# A nanobody against a DUF2283 domain-containing protein, change by change

The target is a DUF2283 domain-containing protein from Methanobacterium paludis, and the binder is a nanobody.

Target sequence: MVLSMKKSNVELSFDMDYDYDYQNDSLFLYITDDYDYKRSLRLDNDLILDFDESNVPVAMEILHASKRFNTARLNLRKPLGLNMNIEIGKDYIRIKAAFNINIRNKPTPLELNAEGENSINLPSCATHFAAVA

Starting nanobody, the first incumbent: QVQLVQSGGGLVQAGGSLRLSCAASVRISSLYKMGWYRQAPGKQRELVADIYGDDITIYADSGKGRFTISRDNAKNTVYLQMNRLKPEDTAVYYCHAQLPPNLPEFAWGQGTQVTVSS

The two are predicted to dock like this:
Amino acid sequence: MVLSMKKSNVELSFDMDYDYDYQNDSLFLYITDDYDYKRSLRLDNDLILDFDESNVPVAMEILHASKRFNTARLNLRKPLGLNMNIEIGKDYIRIKAAFNINIRNKPTPLELNAEGENSINLPSCATHFAAVA
Amino acid sequence: QVQLVQSGGGLVQAGGSLRLSCAASVRISSLYKMGWYRQAPGKQRELVADIYGDDITIYADSGKGRFTISRDNAKNTVYLQMNRLKPEDTAVYYCHAQLPPNLPEFAWGQGTQVTVSS
């Protein structure tokens, strides 16, 4: 019989909503459940990831969003079909998000892929986020 | 409701410095972010700087390298140190605070005039 040490992986799912600040070009994504904000981590120049007191990712702010997605600010007012996964490993944080925007009534898919360092030693976790209907 | 009281500001010659202060009625460590906007006559209010939890700072390009935002949690106060001021920095400066992010609401300070003479 071979015994192995198994690293525990927490998988979580949340409904989320979003708000686009047109004047500041910031796309803000957050879970719809109440949460107690605790801390932020800057993943890269455009991404700030927010955590609750249990180190669960609960929100993300995308700065300079029109530049990041190479689109006009007007197109970011109503993203559709948002689906996002955040993976926290020992040394890394990975984000994969996908959604659509309408450009002249044509759905155009957008993707966000980002990776940064787990510099504050957050516990390993995989979190899935989907927009509320 | 969060109350924000501003101090500092005034008239200064180009190349000079000012420090703006903003005191909050609640523990600022519990807020999502605080920061400063400014509004010149005939223009929309624009972001100057924000400070987040864990002291992440964001600066608008107009003040980057010249302005420094900081906070003192013991005094419930955020500061904007403005160095090498230019006439184009002339504006009313507003402190703001944002609660946790499920609300688009901000608390705003009363505004303080900064005037930079050439």
């Amino acid at each position: 019989m071979v015994l192995s040490m198994k690293k525990s992986n927490v998988e979580l799912s949340f409904d989320m909503d979003y708000d686009y600040d047109y004047q500041n070009d910031s796309l803000f994504l957050y879970i719809t459940d109440d949460y107690d904000y605790k801390r932020s981590l800057r993943l890269d120049n455009d991404l700030i990831l927010d955590f609750d007191e249990s180190n669960v990712p609960v929100a993300m702010e995308i700065l300079h969003a029109s530049k990041r997605f190479n689109t006009a600010r007007l197109n970011l007012r109503k993203p559709l079909g948002l689906n996002m996964n955040i993976e926290i490993g020992k040394d890394y944080i990975r984000i994969k998000a996908a959604f659509n925007i309408n450009i002249r009534n044509k759905p155009t898919p957008l993707e966000l892929n980002a990776e940064g360092e787990n510099s504050i030693n957050l516990p390993s976790c995989a979190t899935h986020f989907a927009a509320v209907a | 409701q969060v109350q924000l009281v501003q101090s500092g500001g005034g008239l200064v010659q180009a190349g000079g410095s000012l420090r703006l202060s903003c005191a909050a009625s609640v523990r600022i460590s519990s807020l999502y972010k605080m920061g400063w906007y400014r509004q010149a006559p005939g223009k929309q209010r624009e972001l100057v700087a924000d400070i987040y939890g864990d002291d992440i700072t964001i600066y608008a390009d107009s003040g980057k390298g010249r302005f420094t935002i900081s906070r003192d949690n013991a005094k419930n106060t955020v500061y904007l140190q403005m160095n090498r001021l230019k006439p184009e920095d002339t504006a009313v400066y507003y402190c703001h605070a944002q609660l946790p992010p499920n609300l688009p609401e901000f608390a705003w300070g009363q505004g303080t005039q900064v005037t930079v003479s050439s």

Both the structures and the verdicts on binding here are computed; none of them is measured. Residues are numbered sequentially along each chain.

## The CDR2 turn: Gly53 and Asp54

The first candidate carries G53D and D54Y, and it is predicted to fall far short of the incumbent, which stays in place. In the starting design, the backbone of Gly53 hydrogen-bonds to target Tyr37, and the side chain of Asp54 hydrogen-bonds to the backbone of target Ser40. Neither Asp53 nor Tyr54 keeps a steady contact with the target. Losing two neighboring hydrogen bonds probably accounts for much of the drop, but the pair doesn't show which change costs more.

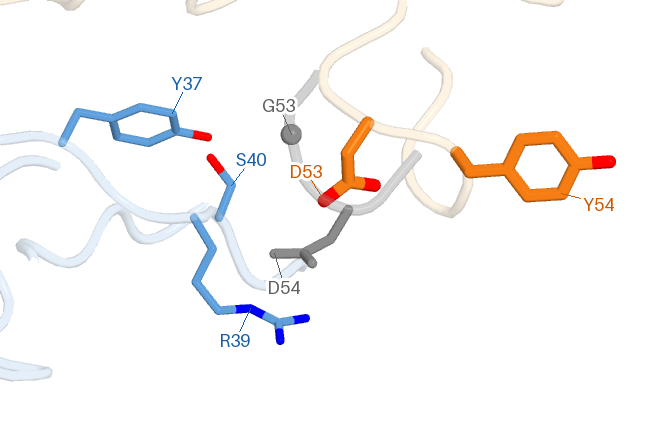
G53D and D54Y near target Tyr37, Arg39 and Ser40, with the old side chains in gray, the new ones in orange and the target's residues in blue. Only one of the repeated predictions is pictured each time, with dashes for its possible hydrogen bonds; a bond that most other predictions lack is treated as absent in the text.

What happens to predicted binding with L31P and D54Y together is that it goes down sharply, so the incumbent holds. Leu31, in CDR1, makes only slight contact with target Tyr37, while Asp54 again holds the backbone of Ser40. The model finds no dependable placement for this candidate, so there are no new contacts to read. Proline is rigid and may disturb CDR1, but D54Y is present too and the two effects can't be separated.

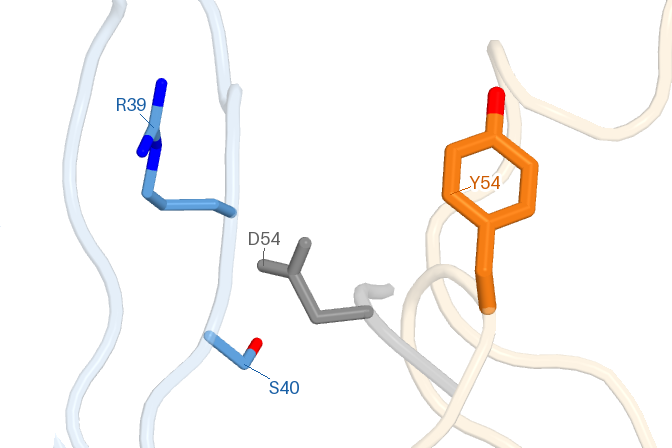
D54Y, laid onto the earlier design's pose, beside target Arg39 and Ser40.

## CDR1 and its CDR2 neighbors

Here is what Y32R and I58V do to this binder: they raise its predicted affinity by a large margin, and the candidate becomes the new incumbent. In CDR1, Tyr32 lies against target Phe28, Tyr37 and Asp50 and hydrogen-bonds to Asp50 and Glu61. Arg32 keeps all three packing contacts and forms salt bridges with both acids. In CDR2, Val58 keeps the contact with target Leu63 but gives up Ile48, and Pro101 in CDR3 loses Phe28. A positive charge facing two negative ones is the likely source of the gain, though I58V comes along with it.

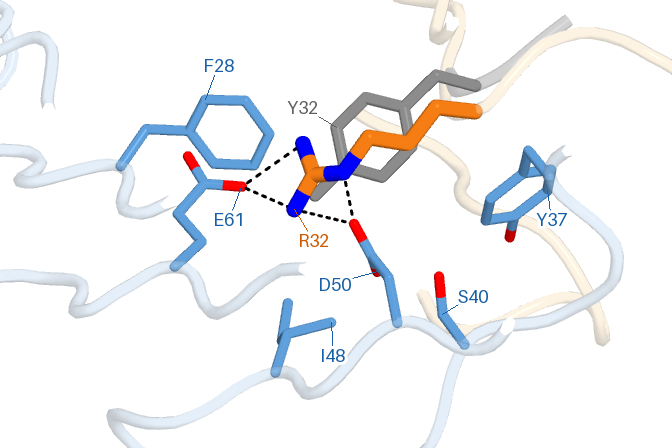
Y32R near target Phe28, Tyr37, Ser40, Ile48, Asp50 and Glu61.

The next candidate, R32Y with Y52E, is predicted to do far worse than the incumbent and is dropped. It takes position 32 back to tyrosine and alters Tyr52, a CDR2 residue that packs against target Ile48 and Glu61 and hydrogen-bonds to Glu61. No reliable pose emerges, so the new contacts are unknown. The charges suggest a reason: the candidate removes a positive side chain and adds a negative one in a region where the target is already acidic.

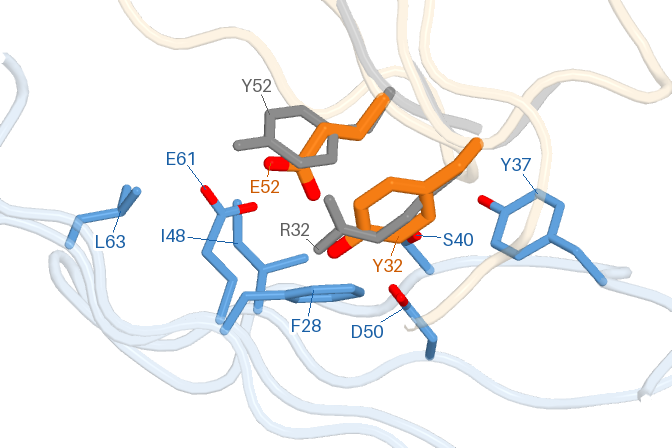
R32Y and Y52E, laid onto the earlier design's pose, near target Phe28, Tyr37, Ser40, Ile48, Asp50, Glu61 and Leu63.

## CDR2 position 56 and the CDR3 prolines

With I56V and P100A, predicted binding goes up, by a clear but smaller step than the previous gain, and this candidate takes over as the incumbent. Ile56, in CDR2, packs against target Ser40, Leu41 and Arg42; Val56 keeps Ser40 and Arg42 and exchanges Leu41 for Ile48. Pro100, in CDR3, touches target Tyr37, and Ala100 doesn't. Nearby, though, Pro101 gains a backbone hydrogen bond to Tyr35 and packing on Tyr37, and framework Leu47 reaches Asn24. Two smaller side chains may let their neighbors settle closer, but the credit can't be divided.

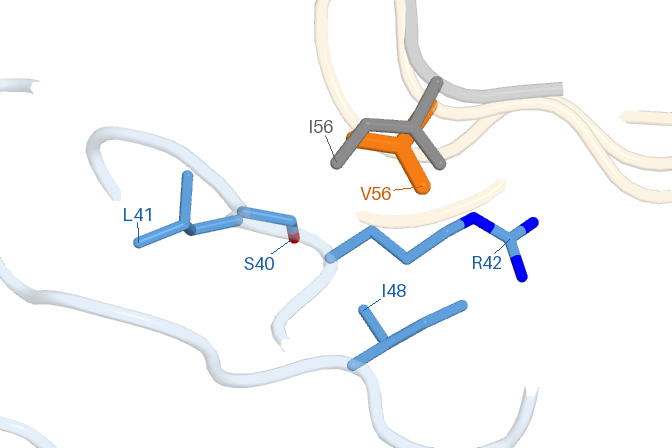
I56V near target Ser40, Leu41, Arg42 and Ile48.

Here is what G53F and P101N do: they lower the predicted affinity a great deal, and the incumbent stays. Phe53 packs against target Tyr37, Lys38 and Arg39, but the backbone hydrogen bond that Gly53 makes to Tyr37 is gone. Asn101 keeps its backbone hydrogen bond to Tyr35 yet loses the packing that Pro101 has on Tyr35 and Tyr37. Val56 also lets go of Ser40 and Ile48. Small gains at Leu47, Ala100 and Asn102 don't make up for this. Polar asparagine is probably a poorer partner than proline for two aromatic rings.

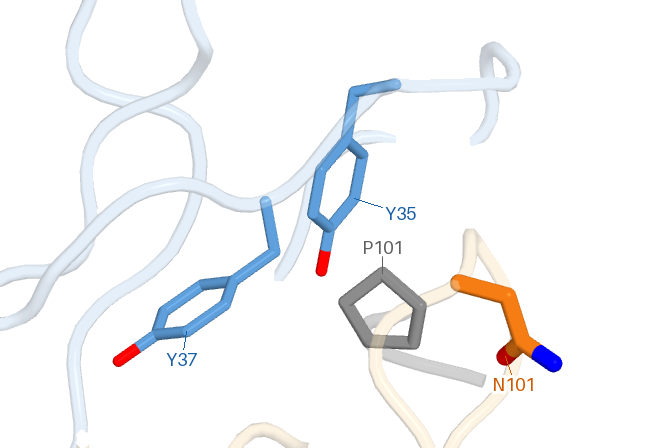
P101N near target Tyr35 and Tyr37.

## Tyr52 in CDR2

The candidate with L31F and Y52H is predicted to rank far below the incumbent, which is kept. Phe31 grazes target Tyr37 much as Leu31 does. His52 still packs against Ile48, but both the packing and the hydrogen bond to Glu61 disappear. Asp54 picks up a hydrogen bond to the backbone of Ser40, while Arg45 in the framework loses its backbone hydrogen bond to Gln23 and Pro104 in CDR3 loses Tyr30. The lost hold on Glu61 is the likeliest cost.

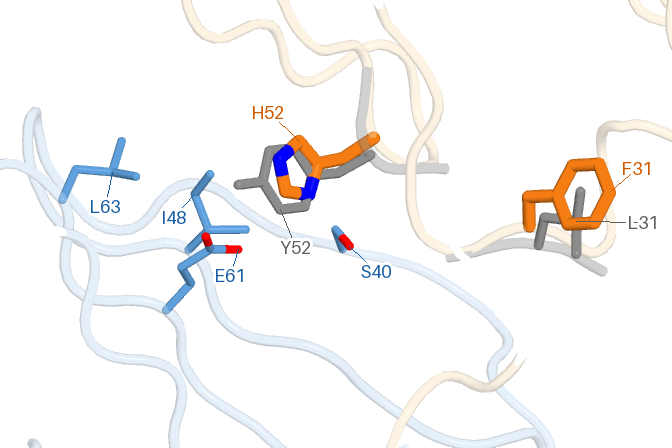
Y52H and L31F near target Ser40, Ile48, Glu61 and Leu63.

What happens to predicted binding with S30T and Y52E is a steep fall, and the incumbent remains. Ser30, in CDR1, has only a light contact with target Tyr37, and Thr30 has none that lasts. At position 52 the tyrosine's contacts give way to a glutamate lying close to Asp50 and Glu61, where like charges should repel. Further off, Asn102 loses its hydrogen bond to Asp34, and Pro104 loses Tyr30.

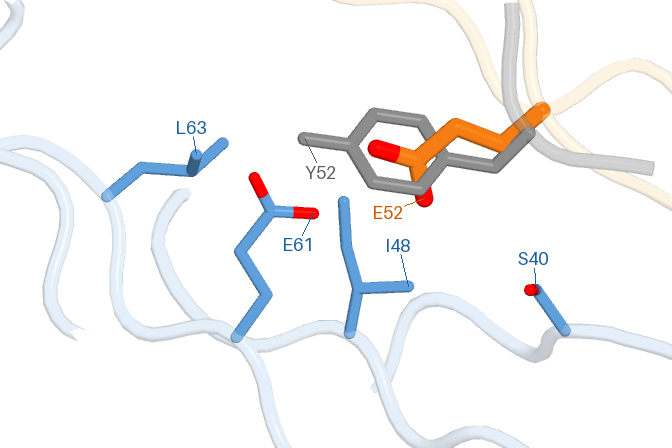
Y52E near target Ser40, Ile48, Glu61 and Leu63.

Y52H also appears with P104Q, and here too the predicted affinity drops by a wide margin, leaving the incumbent unchanged. His52 again keeps Ile48 and loses Glu61. Pro104 packs against target Asp19 and Tyr30; Gln104 hydrogen-bonds to Asp19 and touches Phe28, but gives up Tyr30. Asp54 regains the backbone of Ser40, whereas Pro101 loses both its backbone hydrogen bond to Tyr35 and its packing on Tyr37. The new polar contacts apparently don't repay what is lost around Glu61 and the tyrosines.

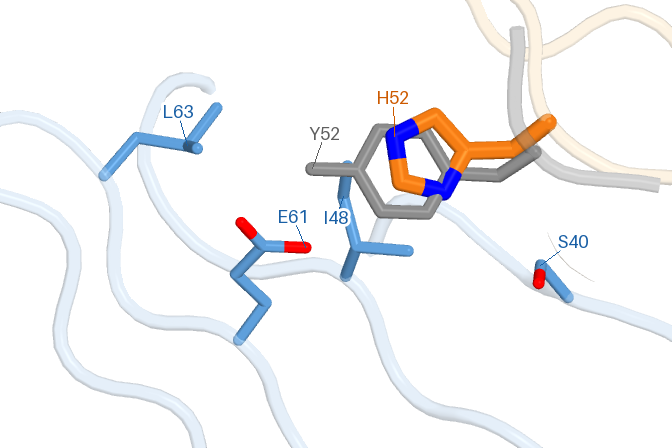
Y52H near target Ser40, Ile48, Glu61 and Leu63.

## The CDR2 turn and Asn102 in CDR3

The candidate pairing S30I with G53L is predicted to be much weaker than the incumbent and goes no further. Ile30 has no steady contact. Leu53 packs against target Tyr37, but the backbone hydrogen bond to that residue is lost. The binder's own Tyr37 gains packing on target Asn24, and Asp54 gains Arg39; against that, Arg45 loses Gln23, Leu47 loses Asn24 and Val56 loses Ser40. A bulkier residue at the turn may shift its surroundings, at the expense of contacts elsewhere.

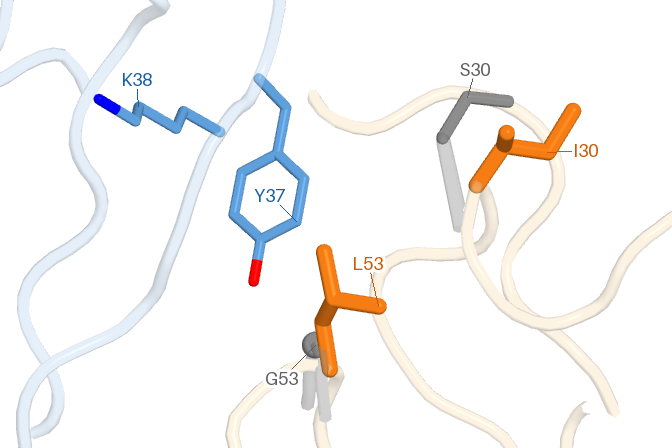
G53L and S30I near target Tyr37 and Lys38.

With V56I and N102D, predicted binding goes down, plainly rather than drastically, and the incumbent stays. Ile56 returns to Ser40, Leu41 and Arg42 and leaves Ile48. Asn102 packs against target Tyr30 and Tyr35, and its side chain hydrogen-bonds to Asp34 and to the backbone of Asp33. Asp102 keeps only Tyr35 and brings a negative charge close to Asp34, a likely penalty. Leu47 and Pro104 also lose their contacts with Asn24 and Tyr30.

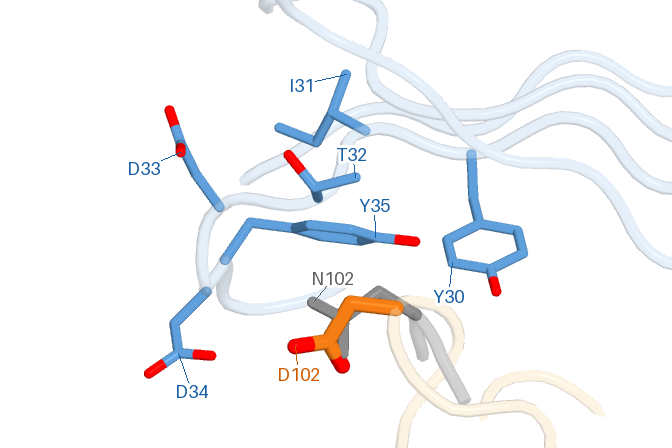
N102D near target Tyr30, Ile31, Thr32, Asp33, Asp34 and Tyr35.

Here is what R32V and N102Q do to this binder: they cut its predicted affinity heavily, so the incumbent is retained. The model gives no trustworthy pose, and the fate of the individual contacts can't be followed. What is certain is that valine has no charge with which to replace the salt bridges from Arg32 to Asp50 and Glu61, which probably matters. Whether the longer glutamine hurts as well remains open.

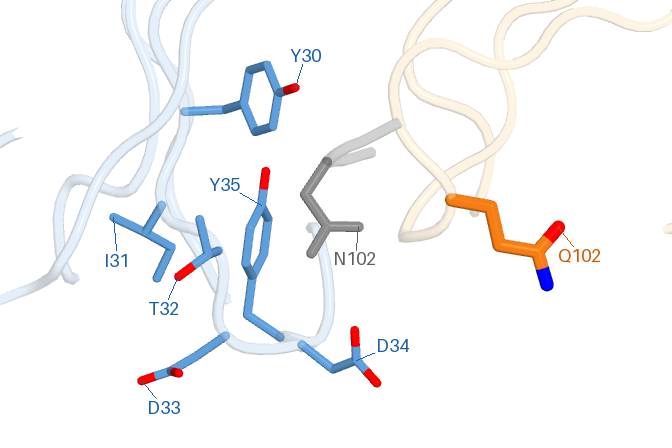
N102Q, laid onto the earlier design's pose, near target Tyr30, Ile31, Thr32, Asp33, Asp34 and Tyr35.

## Gly53 with CDR1 and CDR3 partners

L31T with G53W is predicted to underperform the incumbent, by a plain margin rather than a large one, and is set aside. Trp53 packs broadly, against target Ser40, Leu41, Arg42 and Ile48, and Asp54 forms a salt bridge with Arg42. The whole pose shifts, however: the backbone hydrogen bond from position 53 to Tyr37 is lost, as are Arg32's packing on Phe28, Arg45's bond to Gln23 and Val56's contact with Ser40. Thr31 adds nothing steady. The contacts alone don't settle why the balance is unfavorable.

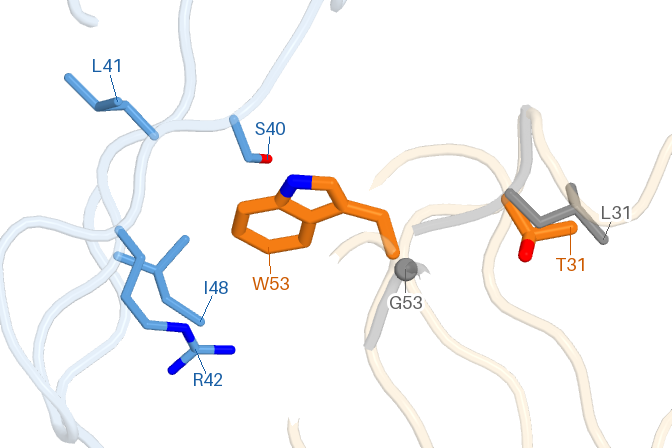
G53W and L31T, with the old binder laid onto the new pose, near target Ser40, Leu41, Arg42 and Ile48.

What happens to predicted binding with G53N and Q98N is a large decrease, and the incumbent stands. Asn53 packs against target Tyr37 and its side chain hydrogen-bonds to the backbone of Lys38, but the backbone bond to Tyr37 is gone. Gln98, in CDR3, only brushes Phe28, and Asn98 misses it. Arg45 loses Gln23, Tyr52 loses its packing on Glu61, and Val56 loses Ser40. One new hydrogen bond seems too little to offset these losses.

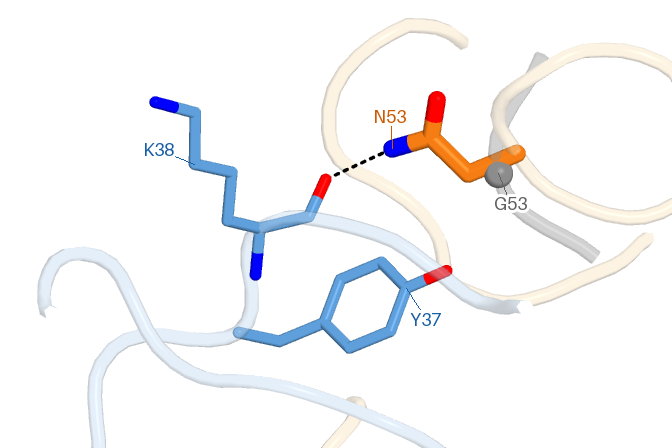
G53N near target Tyr37 and Lys38.

The candidate with K33Y and Y52L is also predicted to fall far below the incumbent, which is kept. Lys33, in CDR1, forms a salt bridge with target Glu61, the same residue that Tyr52 packs against and hydrogen-bonds to. No dependable pose is found. Tyrosine lacks lysine's positive charge and leucine can't hydrogen-bond through its side chain, so a weaker grip on Glu61 is a reasonable inference.

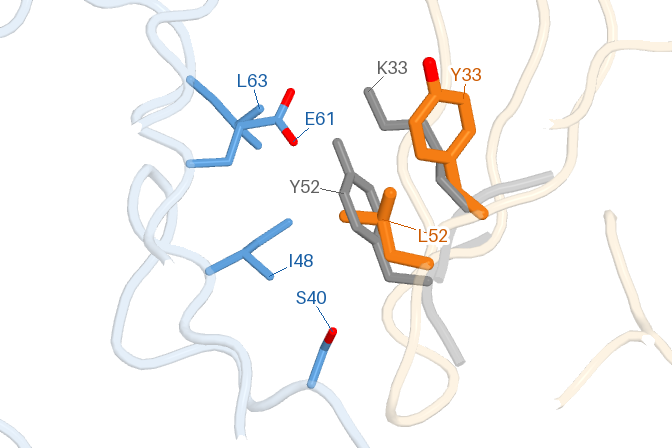
Y52L and K33Y, laid onto the earlier design's pose, near target Ser40, Ile48, Glu61 and Leu63.

## The best design and what this target wants

The best design overall is the one that combines Y32R, I58V, I56V and P100A, and it is predicted to bind far better than the start.

Best design: QVQLVQSGGGLVQAGGSLRLSCAASVRISSLRKMGWYRQAPGKQRELVADIYGDDVTVYADSGKGRFTISRDNAKNTVYLQMNRLKPEDTAVYYCHAQLAPNLPEFAWGQGTQVTVSS

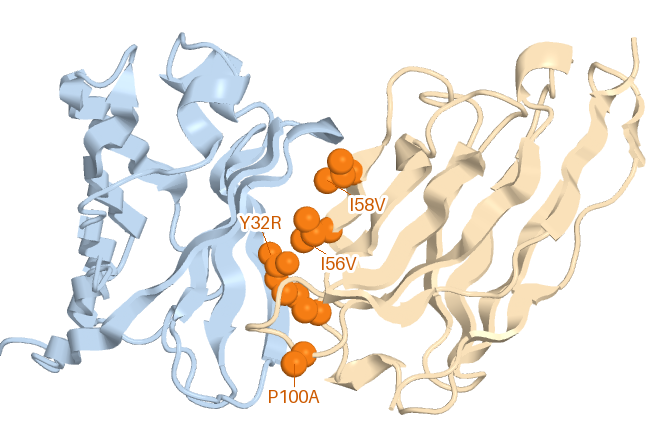
The whole complex, with the target in pale blue, the binder in pale orange and the side chains that differ from the start as orange spheres.

The predictions favor a binder that answers the target's acids with positive charge. Arg32 and Lys33 face Asp50 and Glu61, and every candidate that removes either charge falls far behind, always with a second change present. Tyr52 belongs to the same patch: glutamate, histidine and leucine all do much worse there, again in pairs.

At position 53 glycine is favored. Aspartate, phenylalanine, leucine, tryptophan and asparagine all lose its backbone hydrogen bond to Tyr37, and none recovers the predicted binding, even when it adds contacts. Beside it, aspartate looks better than tyrosine at position 54.

Small hydrophobic residues suit positions 56 and 58, though neither valine is tested alone. In CDR3, the predictions favor proline at 101 and 104, against the target's tyrosines, and asparagine at 102, beside Asp33 and Asp34. Each rests on few, paired trials.

The clearest things to avoid are negative charge near Asp50, Glu61 or Asp34, and bulk at position 53 bought at the price of its backbone hydrogen bond.